The starting antibody covered a mostly loop-built surface of a bacterial cyclic nucleotide-binding domain-containing protein. This surface included a segment near the N-terminus and a loop where two phenylalanines sit among charged residues.

Target: MEEPSSEVAMMKEHEFDPTNAETLDQFRKIPAFSSLEEKMIKEVVSMSRMRKYEPGEFVIREGDFDAMVFFLVKGDLKITHQGVEVGIIRRLGDVFGEMGIIDGSPRSASIQALSPTLCVAVDASLFDRQTAKDTFTVQAILYRVFCEVLAVRLREMDKKLSELTTRKG

Starting Fv: VH: EVKLQQSGAELARPGTSVKLSCKASGYTFTKAPIQWIKQRPGQGLEWIGAVHPLYGKARFSQKFKGKATLTADKSSSTAYMQLSSLSSEDSAVYFCARPPSPDDPNYSGLLGYWGQGTSVTVSA VL: DIVMTQSQKFMSTSIGDRVSITCKASQNIEKYLAWYQQKPGQSPKLLIYSASSRNTGVPDRFIGSESGTDFTLTISNMQSEDLADYFCQQYYMSNLAFGAGTKLELK

Computed backbone of the complex, before any changes:
Amino acid sequence: MEEPSSEVAMMKEHEFDPTNAETLDQFRKIPAFSSLEEKMIKEVVSMSRMRKYEPGEFVIREGDFDAMVFFLVKGDLKITHQGVEVGIIRRLGDVFGEMGIIDGSPRSASIQALSPTLCVAVDASLFDRQTAKDTFTVQAILYRVFCEVLAVRLREMDKKLSELTTRKG
Amino acid sequence: EVKLQQSGAELARPGTSVKLSCKASGYTFTKAPIQWIKQRPGQGLEWIGAVHPLYGKARFSQKFKGKATLTADKSSSTAYMQLSSLSSEDSAVYFCARPPSPDDPNYSGLLGYWGQGTSVTVSA
Amino acid sequence: DIVMTQSQKFMSTSIGDRVSITCKASQNIEKYLAWYQQKPGQSPKLLIYSASSRNTGVPDRFIGSESGTDFTLTISNMQSEDLADYFCQQYYMSNLAFGAGTKLELK
């Protein structure tokens, strides 16, 4: 229990052991990490935390500023914007929260657990773009991962759009 | 020990500006947002907005857009609020506050730690 | 935006009494409601979070409860140090909102 003296409930969070071979194998099951070299995976693991959420808990809250990026390991998450459900996150390795790292914008949607949920969380505050002496390699790894995941998401969205437009024709 | 130390009382003339400070200690400044709250005598508490020091981005209640500017200086662990075009309605005590659990969005809007407040008096 | 309504601005009470201060939210805010105590010349202090959980050091005579969008702060066996202003606040949405406050006074 690190910083506040308050007895307000604390988030369930656990560190990973980057030297543990089973841990590295589990990270490789996340599609975005499956192609990374061993040295790169160890670095990502060392900067990551496992976070657990009970149904109803927020993982991300609309309007908040924070520097956390998440990879879904297990569970179902509801996306809401201004009280309206706009989507579900449920696939292993789905990435969310990445846009806040890019420009520091407040969260555009809330993400709540629908079921018991596990996420890999990476704290980009450790990667302050102007001050991080030995973190540029990890930043490059993360941006490569974001690009790969976003490219897959974009192709899936294009496919869905094509299906919707051809259904009528 | 988490502490938010605010700057001293301000006496200002209408139409001028004032800049208030909130110096944080006892935690990693970039881990939590700083919220700002206004209290006029007899009118309770109003949320002004928040700044998160990591990127220096701010968000405002609609009422205070254009009135307040929120910034943060990572090197001094200090958040600032500038109030512009002062009028008698800006006479109030202004508080800074932060959540008790900075990394937990289930408590990010909860105000666990408060500064002592800064009195601003606007008079001719 | 969520509006928090405290319909009683003042409440008169006596030492030893049971006092209930109410707050109504304009929409469902789940359990994301806080109560603050403020004494003259001081900063607000967090008393209750998550509608019913007491903050560290808050006496067990302070009891938070909820029914739908109606929230209540009850002080059992009111003490002289409990004479203060009390504010409810929603933190369900990041655009925070406070009730107008209720001032406890001696009869």

All structures and effects on binding described here came from computation, with nothing measured at the bench. Antibody residues carry H: or L: for the heavy or light chain and are numbered sequentially along each, while target residues have no prefix.

## Variant 1: H:R59I and H:D104T

With H:R59I in CDR-H2 and H:D104T in CDR-H3, the modelled interaction got weaker, so the starting design remained the incumbent, the best so far. Isoleucine still lay against F65 but could not replace the arginine's hydrogen bond to the G63 backbone. Since threonine kept the aspartate's contact with M11, that lost bond was the likelier cause, despite new light-chain contacts elsewhere.

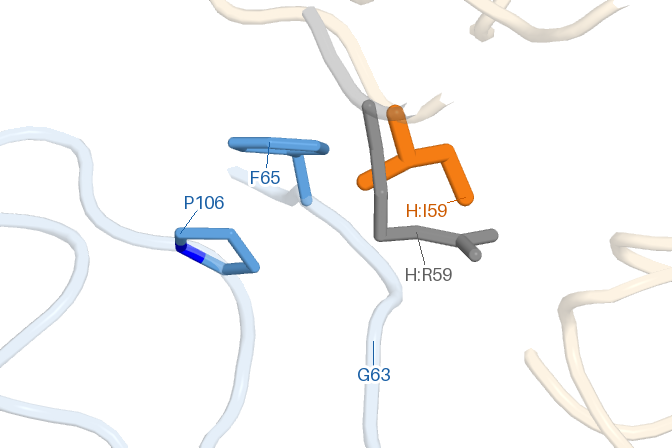
H:R59I beside G63, F65 and P106, with the old side chain gray, the new one orange and target residues blue. Each close-up shows one of several predicted models, with close polar atoms joined by dashes; the discussion ignores those that don't recur across predictions.

## Variant 2: H:Y107F and L:E30Q

Pairing H:Y107F in CDR-H3 with L:E30Q in CDR-L1 left predicted affinity about the same, and neither was kept. Phenylalanine retained the tyrosine's contact with A9 but lost V8, while glutamine turned a glancing contact with Q112 into a hydrogen bond. The salt bridge from H:K31 to D123 also disappeared, so gains and losses may have cancelled.

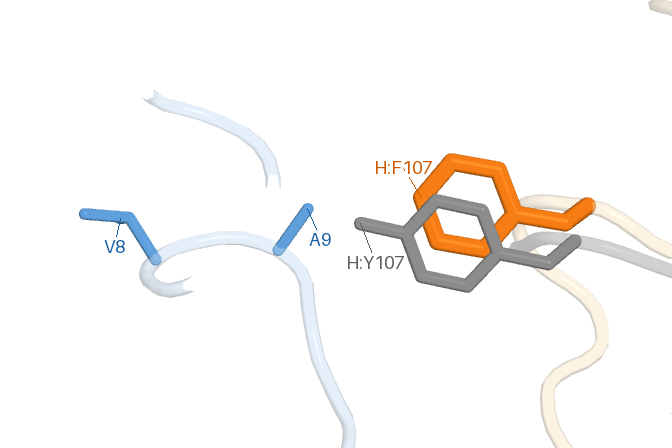
H:Y107F with V8 and A9.

## Variant 3: H:Y55F and H:D104N

Together, H:Y55F in CDR-H2 and H:D104N were expected to enhance affinity, and this variant became the incumbent. The tyrosine had touched I101 and G104 and hydrogen-bonded to the I101 backbone. Without its hydroxyl, the ring settled against F65, D66, A67 and G104. Asparagine kept the M11 contact while removing a negative charge facing an acid-rich surface.

Either the new packing or the lost charge could have helped, as neither mutation was tested alone. Elsewhere, L:E30 gained a hydrogen bond to Q112, and H:K74 lost its salt bridge with D128.

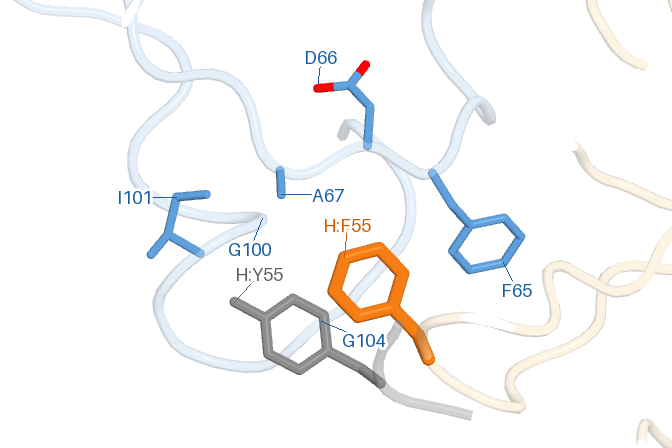
H:Y55F among F65, D66, A67, I101 and G104.

## Variant 4: H:K31Y and L:Y32F

H:K31Y in CDR-H1 and L:Y32F in CDR-L1 made no clear difference to the modelled interaction and were dropped. The lysine had no stable contact in the incumbent, whereas tyrosine rested on R129 and hydrogen-bonded to it. L:F32 stayed against F58 but gave up the hydroxyl's bond to the G56 backbone, possibly offsetting that gain.

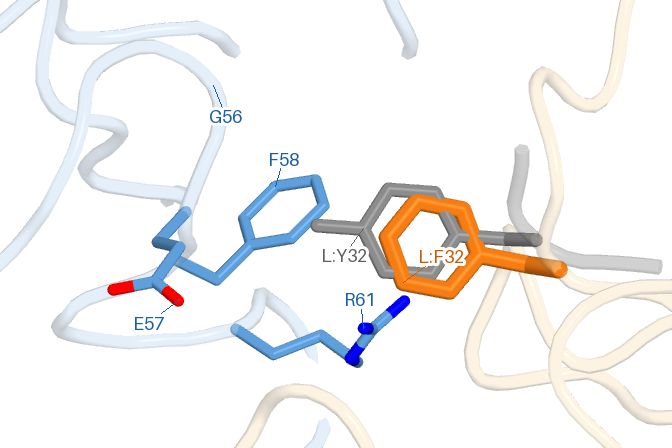
L:Y32F near G56, E57, F58 and R61.

## Variant 5: H:Y107V and L:E30Q

Predicted affinity held level with H:Y107V and L:E30Q, and the incumbent stood. Valine, like phenylalanine earlier, kept A9 and lost V8. Glutamine simply reproduced the glutamate's hydrogen bond to Q112. An aromatic ring therefore seemed dispensable at H:107.

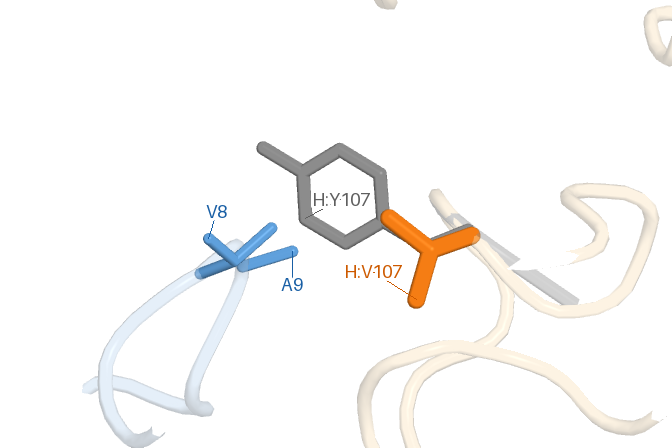
H:Y107V with V8 and A9.

## Variant 6: H:D103Y and H:G112L

The CDR-H3 mutations H:D103Y and H:G112L made the modelled interaction stronger, and both were carried forward. The aspartate had only grazed M11 and R51, but tyrosine lay against D64 and D66 and hydrogen-bonded to D64. A neutral hydrogen-bond donor suits carboxylates that would repel an aspartate. Leucine merely brushed S6, where glycine had made no lasting contact.

The pose also shifted. H:V2 and H:Y27 met E3, H:R98 formed a salt bridge with it, and L:S94 lost its packing against G63. Tyrosine offered the more direct explanation, but replacing a flexible glycine could have reshaped the loop, so the credit belonged to the pair.

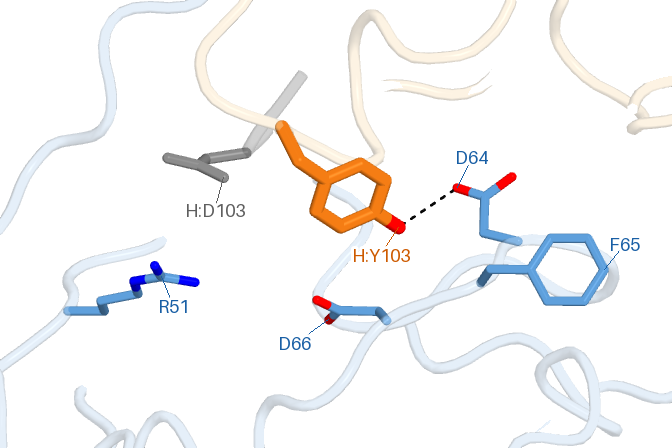
H:D103Y alongside R51, D64, F65 and D66.

## Variant 7: H:H52S and L:N55L

H:H52S in CDR-H2 and L:N55L in CDR-L2 were expected to leave affinity essentially unchanged and were not adopted. Serine still touched F65, as histidine had, and leucine exchanged a faint contact with V8 for one with E7. Added packing from H:R59 to P106 and L:S94 to G63 brought no evident benefit.

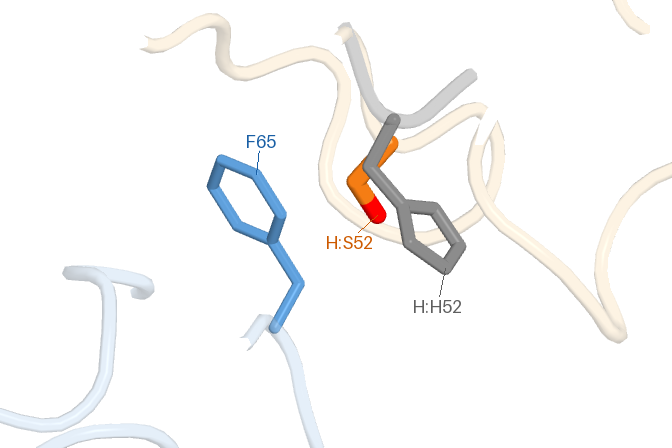
H:H52S next to F65.

## Variant 8: L:Y32F and L:Y49V

Combining L:Y32F with the framework mutation L:Y49V gave about the same predicted affinity, so the incumbent stayed. The replacements preserved packing against F58 and V8, respectively. The hydrogen bond to G56 was again lost without apparent cost, suggesting that the L:Y32 hydroxyl contributed little.

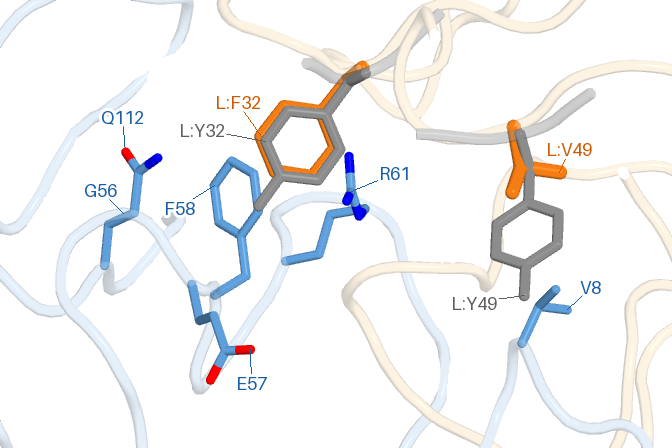
L:Y32F and L:Y49V with V8, G56, F58 and R61.

## Variant 9: H:L54Y and L:N55L

The modelled interaction was about as strong with H:L54Y in CDR-H2 and L:N55L, and both were set aside. Tyrosine reached S125 and hydrogen-bonded to D128, where leucine had no settled partner. L:L55 leaned on E7 in place of the asparagine's slight touch on V8. These gains may have been balanced by H:V2 and H:R98 leaving E3, and by H:N104 losing its bond to the A9 backbone.

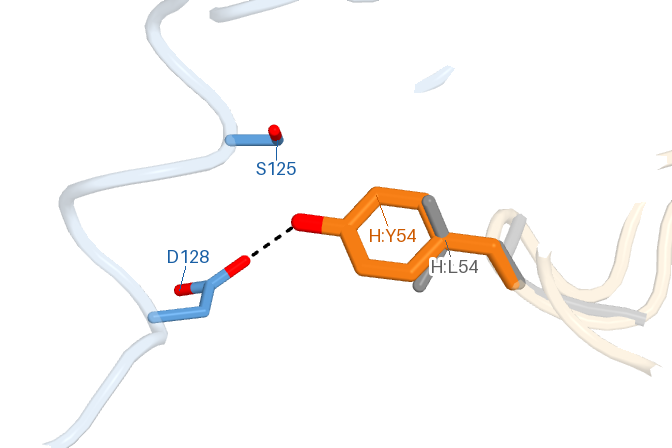
H:L54Y near S125 and D128.

## Variant 10: H:L54Y and L:Y92F

H:L54Y with L:Y92F in CDR-L3 was also neutral for predicted affinity, leaving the incumbent in place. H:Y54 again engaged S125 and D128. L:F92 kept F58, although the hydrogen bond from its backbone to R61 disappeared. New packing against P4, M10 and P106 came with the loss of E3 contacts from H:Y27 and H:S101, apparently another even trade.

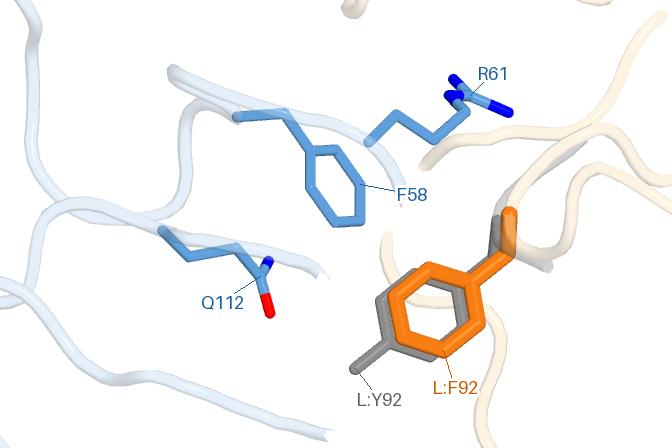
L:Y92F beside F58, R61 and Q112.

## Variant 11: H:T28N and L:Y49N

H:T28N in CDR-H1 and L:Y49N scarcely altered the modelled interaction and were not retained. Neither residue at H:28 engaged the target consistently. Asparagine at L:49 only skimmed V8, so the tyrosine's fuller contact there seemed to matter little.

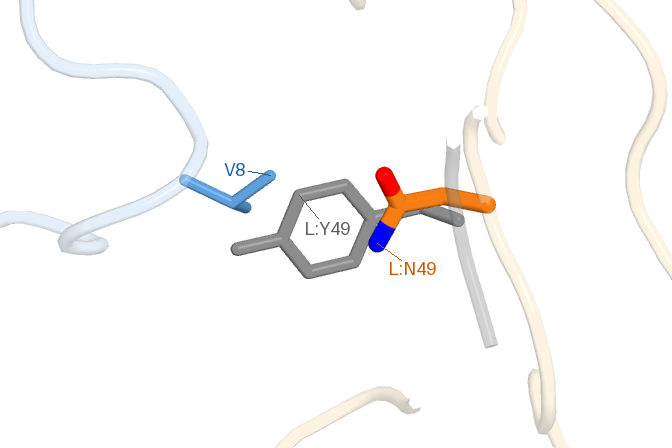
L:Y49N next to V8.

## Variant 12: H:K57Y and H:Y103W

H:K57Y in CDR-H2 plus H:Y103W was expected to reduce affinity sharply, and the variant was rejected. At H:57, the lysine's contact with F65 gave way to tyrosine packing along G104, S105 and P106, with a hydrogen bond to the G104 backbone. Tryptophan left D64 and D66 for M68, while its backbone bonded to R51.

H:F55 also lost D66, and H:V2 and H:S101 lost E3, although contacts were gained with F65 and A9. The bulkier indole plausibly fitted the acidic patch poorly, but its effect could not be separated from that of removing the lysine.

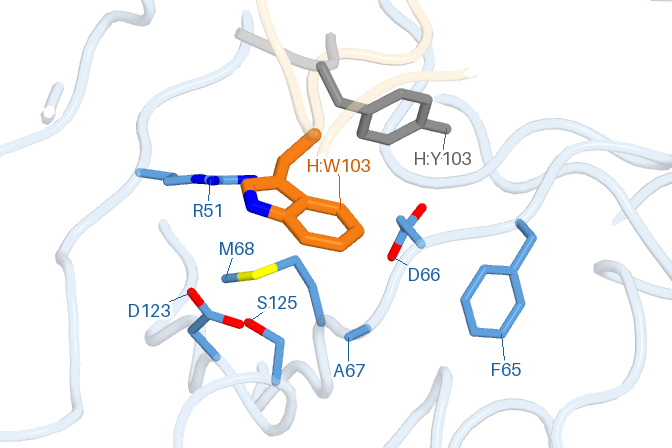
H:Y103W among R51, F65, D66, A67 and M68.

## Variant 13: H:F55S and H:P102K

With H:F55S and the CDR-H3 mutation H:P102K, the modelled interaction weakened, and the incumbent held. Serine hardly reached G104, whereas the ring had covered F65, D66 and G104. Lysine traded proline's marginal contacts with S5 and A9 for one with M10, and H:V2, H:Y27 and H:R98 all let go of E3. Lost aromatic packing, a less rigid loop or both could have been responsible.

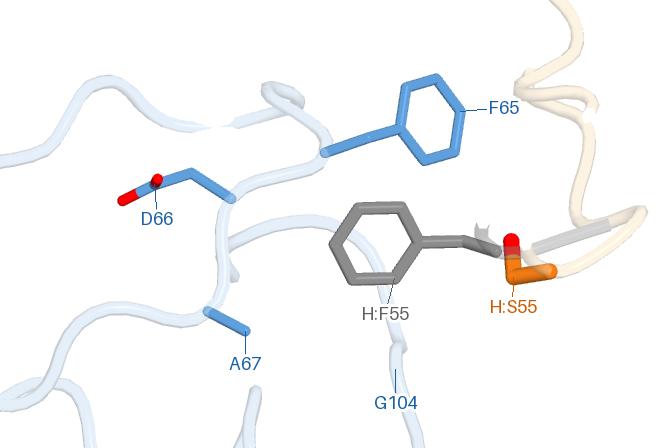
H:F55S with F65, D66, A67 and G104.

## Variant 14: H:S108E and H:L110V

H:S108E and H:L110V, both in CDR-H3, were expected to reduce affinity and were discarded. Serine had hydrogen-bonded to R61 and D64. Glutamate lost those bonds and brought a negative charge close to D64. That seemed the likelier cause, since valine gave up only the leucine's faint contact with V8.

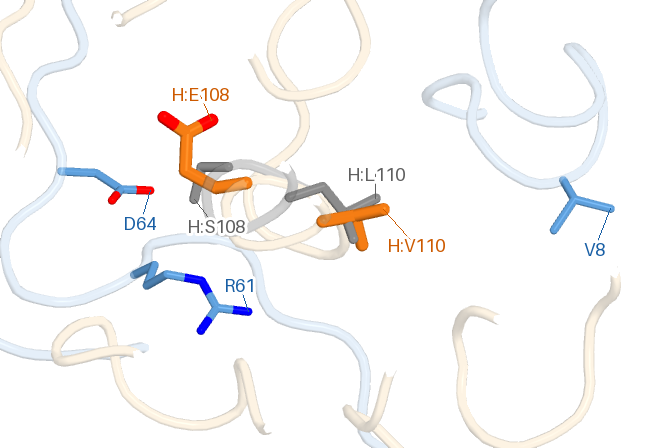
H:S108E and H:L110V near V8, R61 and D64.

## What the predictions favored

The best design was variant 6, carrying H:Y55F, H:D103Y, H:D104N and H:G112L. Its modelled interaction was far stronger than the starting design's, and its interface was predicted with confidence.

Final Fv: VH: EVKLQQSGAELARPGTSVKLSCKASGYTFTKAPIQWIKQRPGQGLEWIGAVHPLFGKARFSQKFKGKATLTADKSSSTAYMQLSSLSSEDSAVYFCARPPSPYNPNYSGLLLYWGQGTSVTVSA VL: DIVMTQSQKFMSTSIGDRVSITCKASQNIEKYLAWYQQKPGQSPKLLIYSASSRNTGVPDRFIGSESGTDFTLTISNMQSEDLADYFCQQYYMSNLAFGAGTKLELK

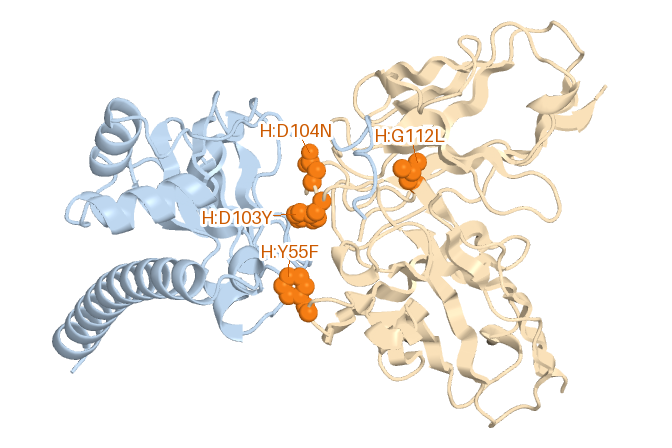
The final complex, with the target pale blue, the antibody pale orange and side chains that differ from the start as orange spheres.

The predictions favored an interface centred on CDR-H3, with neutral hydrogen-bond donors, H:Y103 and H:S108, facing D64. An uncharged H:N104 lay by A9 and M11, and the hydrophobic ring of H:F55 covered F65, D66 and G104. H:R59 supplied a donor to the G63 backbone. H:P105, H:N106, L:Y32 and L:Y92 surrounded F58, and H:R98 paired with E3, although those heavy-chain positions were never varied.

Substitutions at H:52, H:107 and L:49 were tolerated, as was hydroxyl removal at L:32 and L:92. Reaching toward D128 or R129 brought no net predicted gain. Because the mutations came in pairs, the things to avoid remained inferences: negative charge beside D64, a small polar residue at H:55, loss of the donor at H:59, and tryptophan at H:103 together with tyrosine at H:57.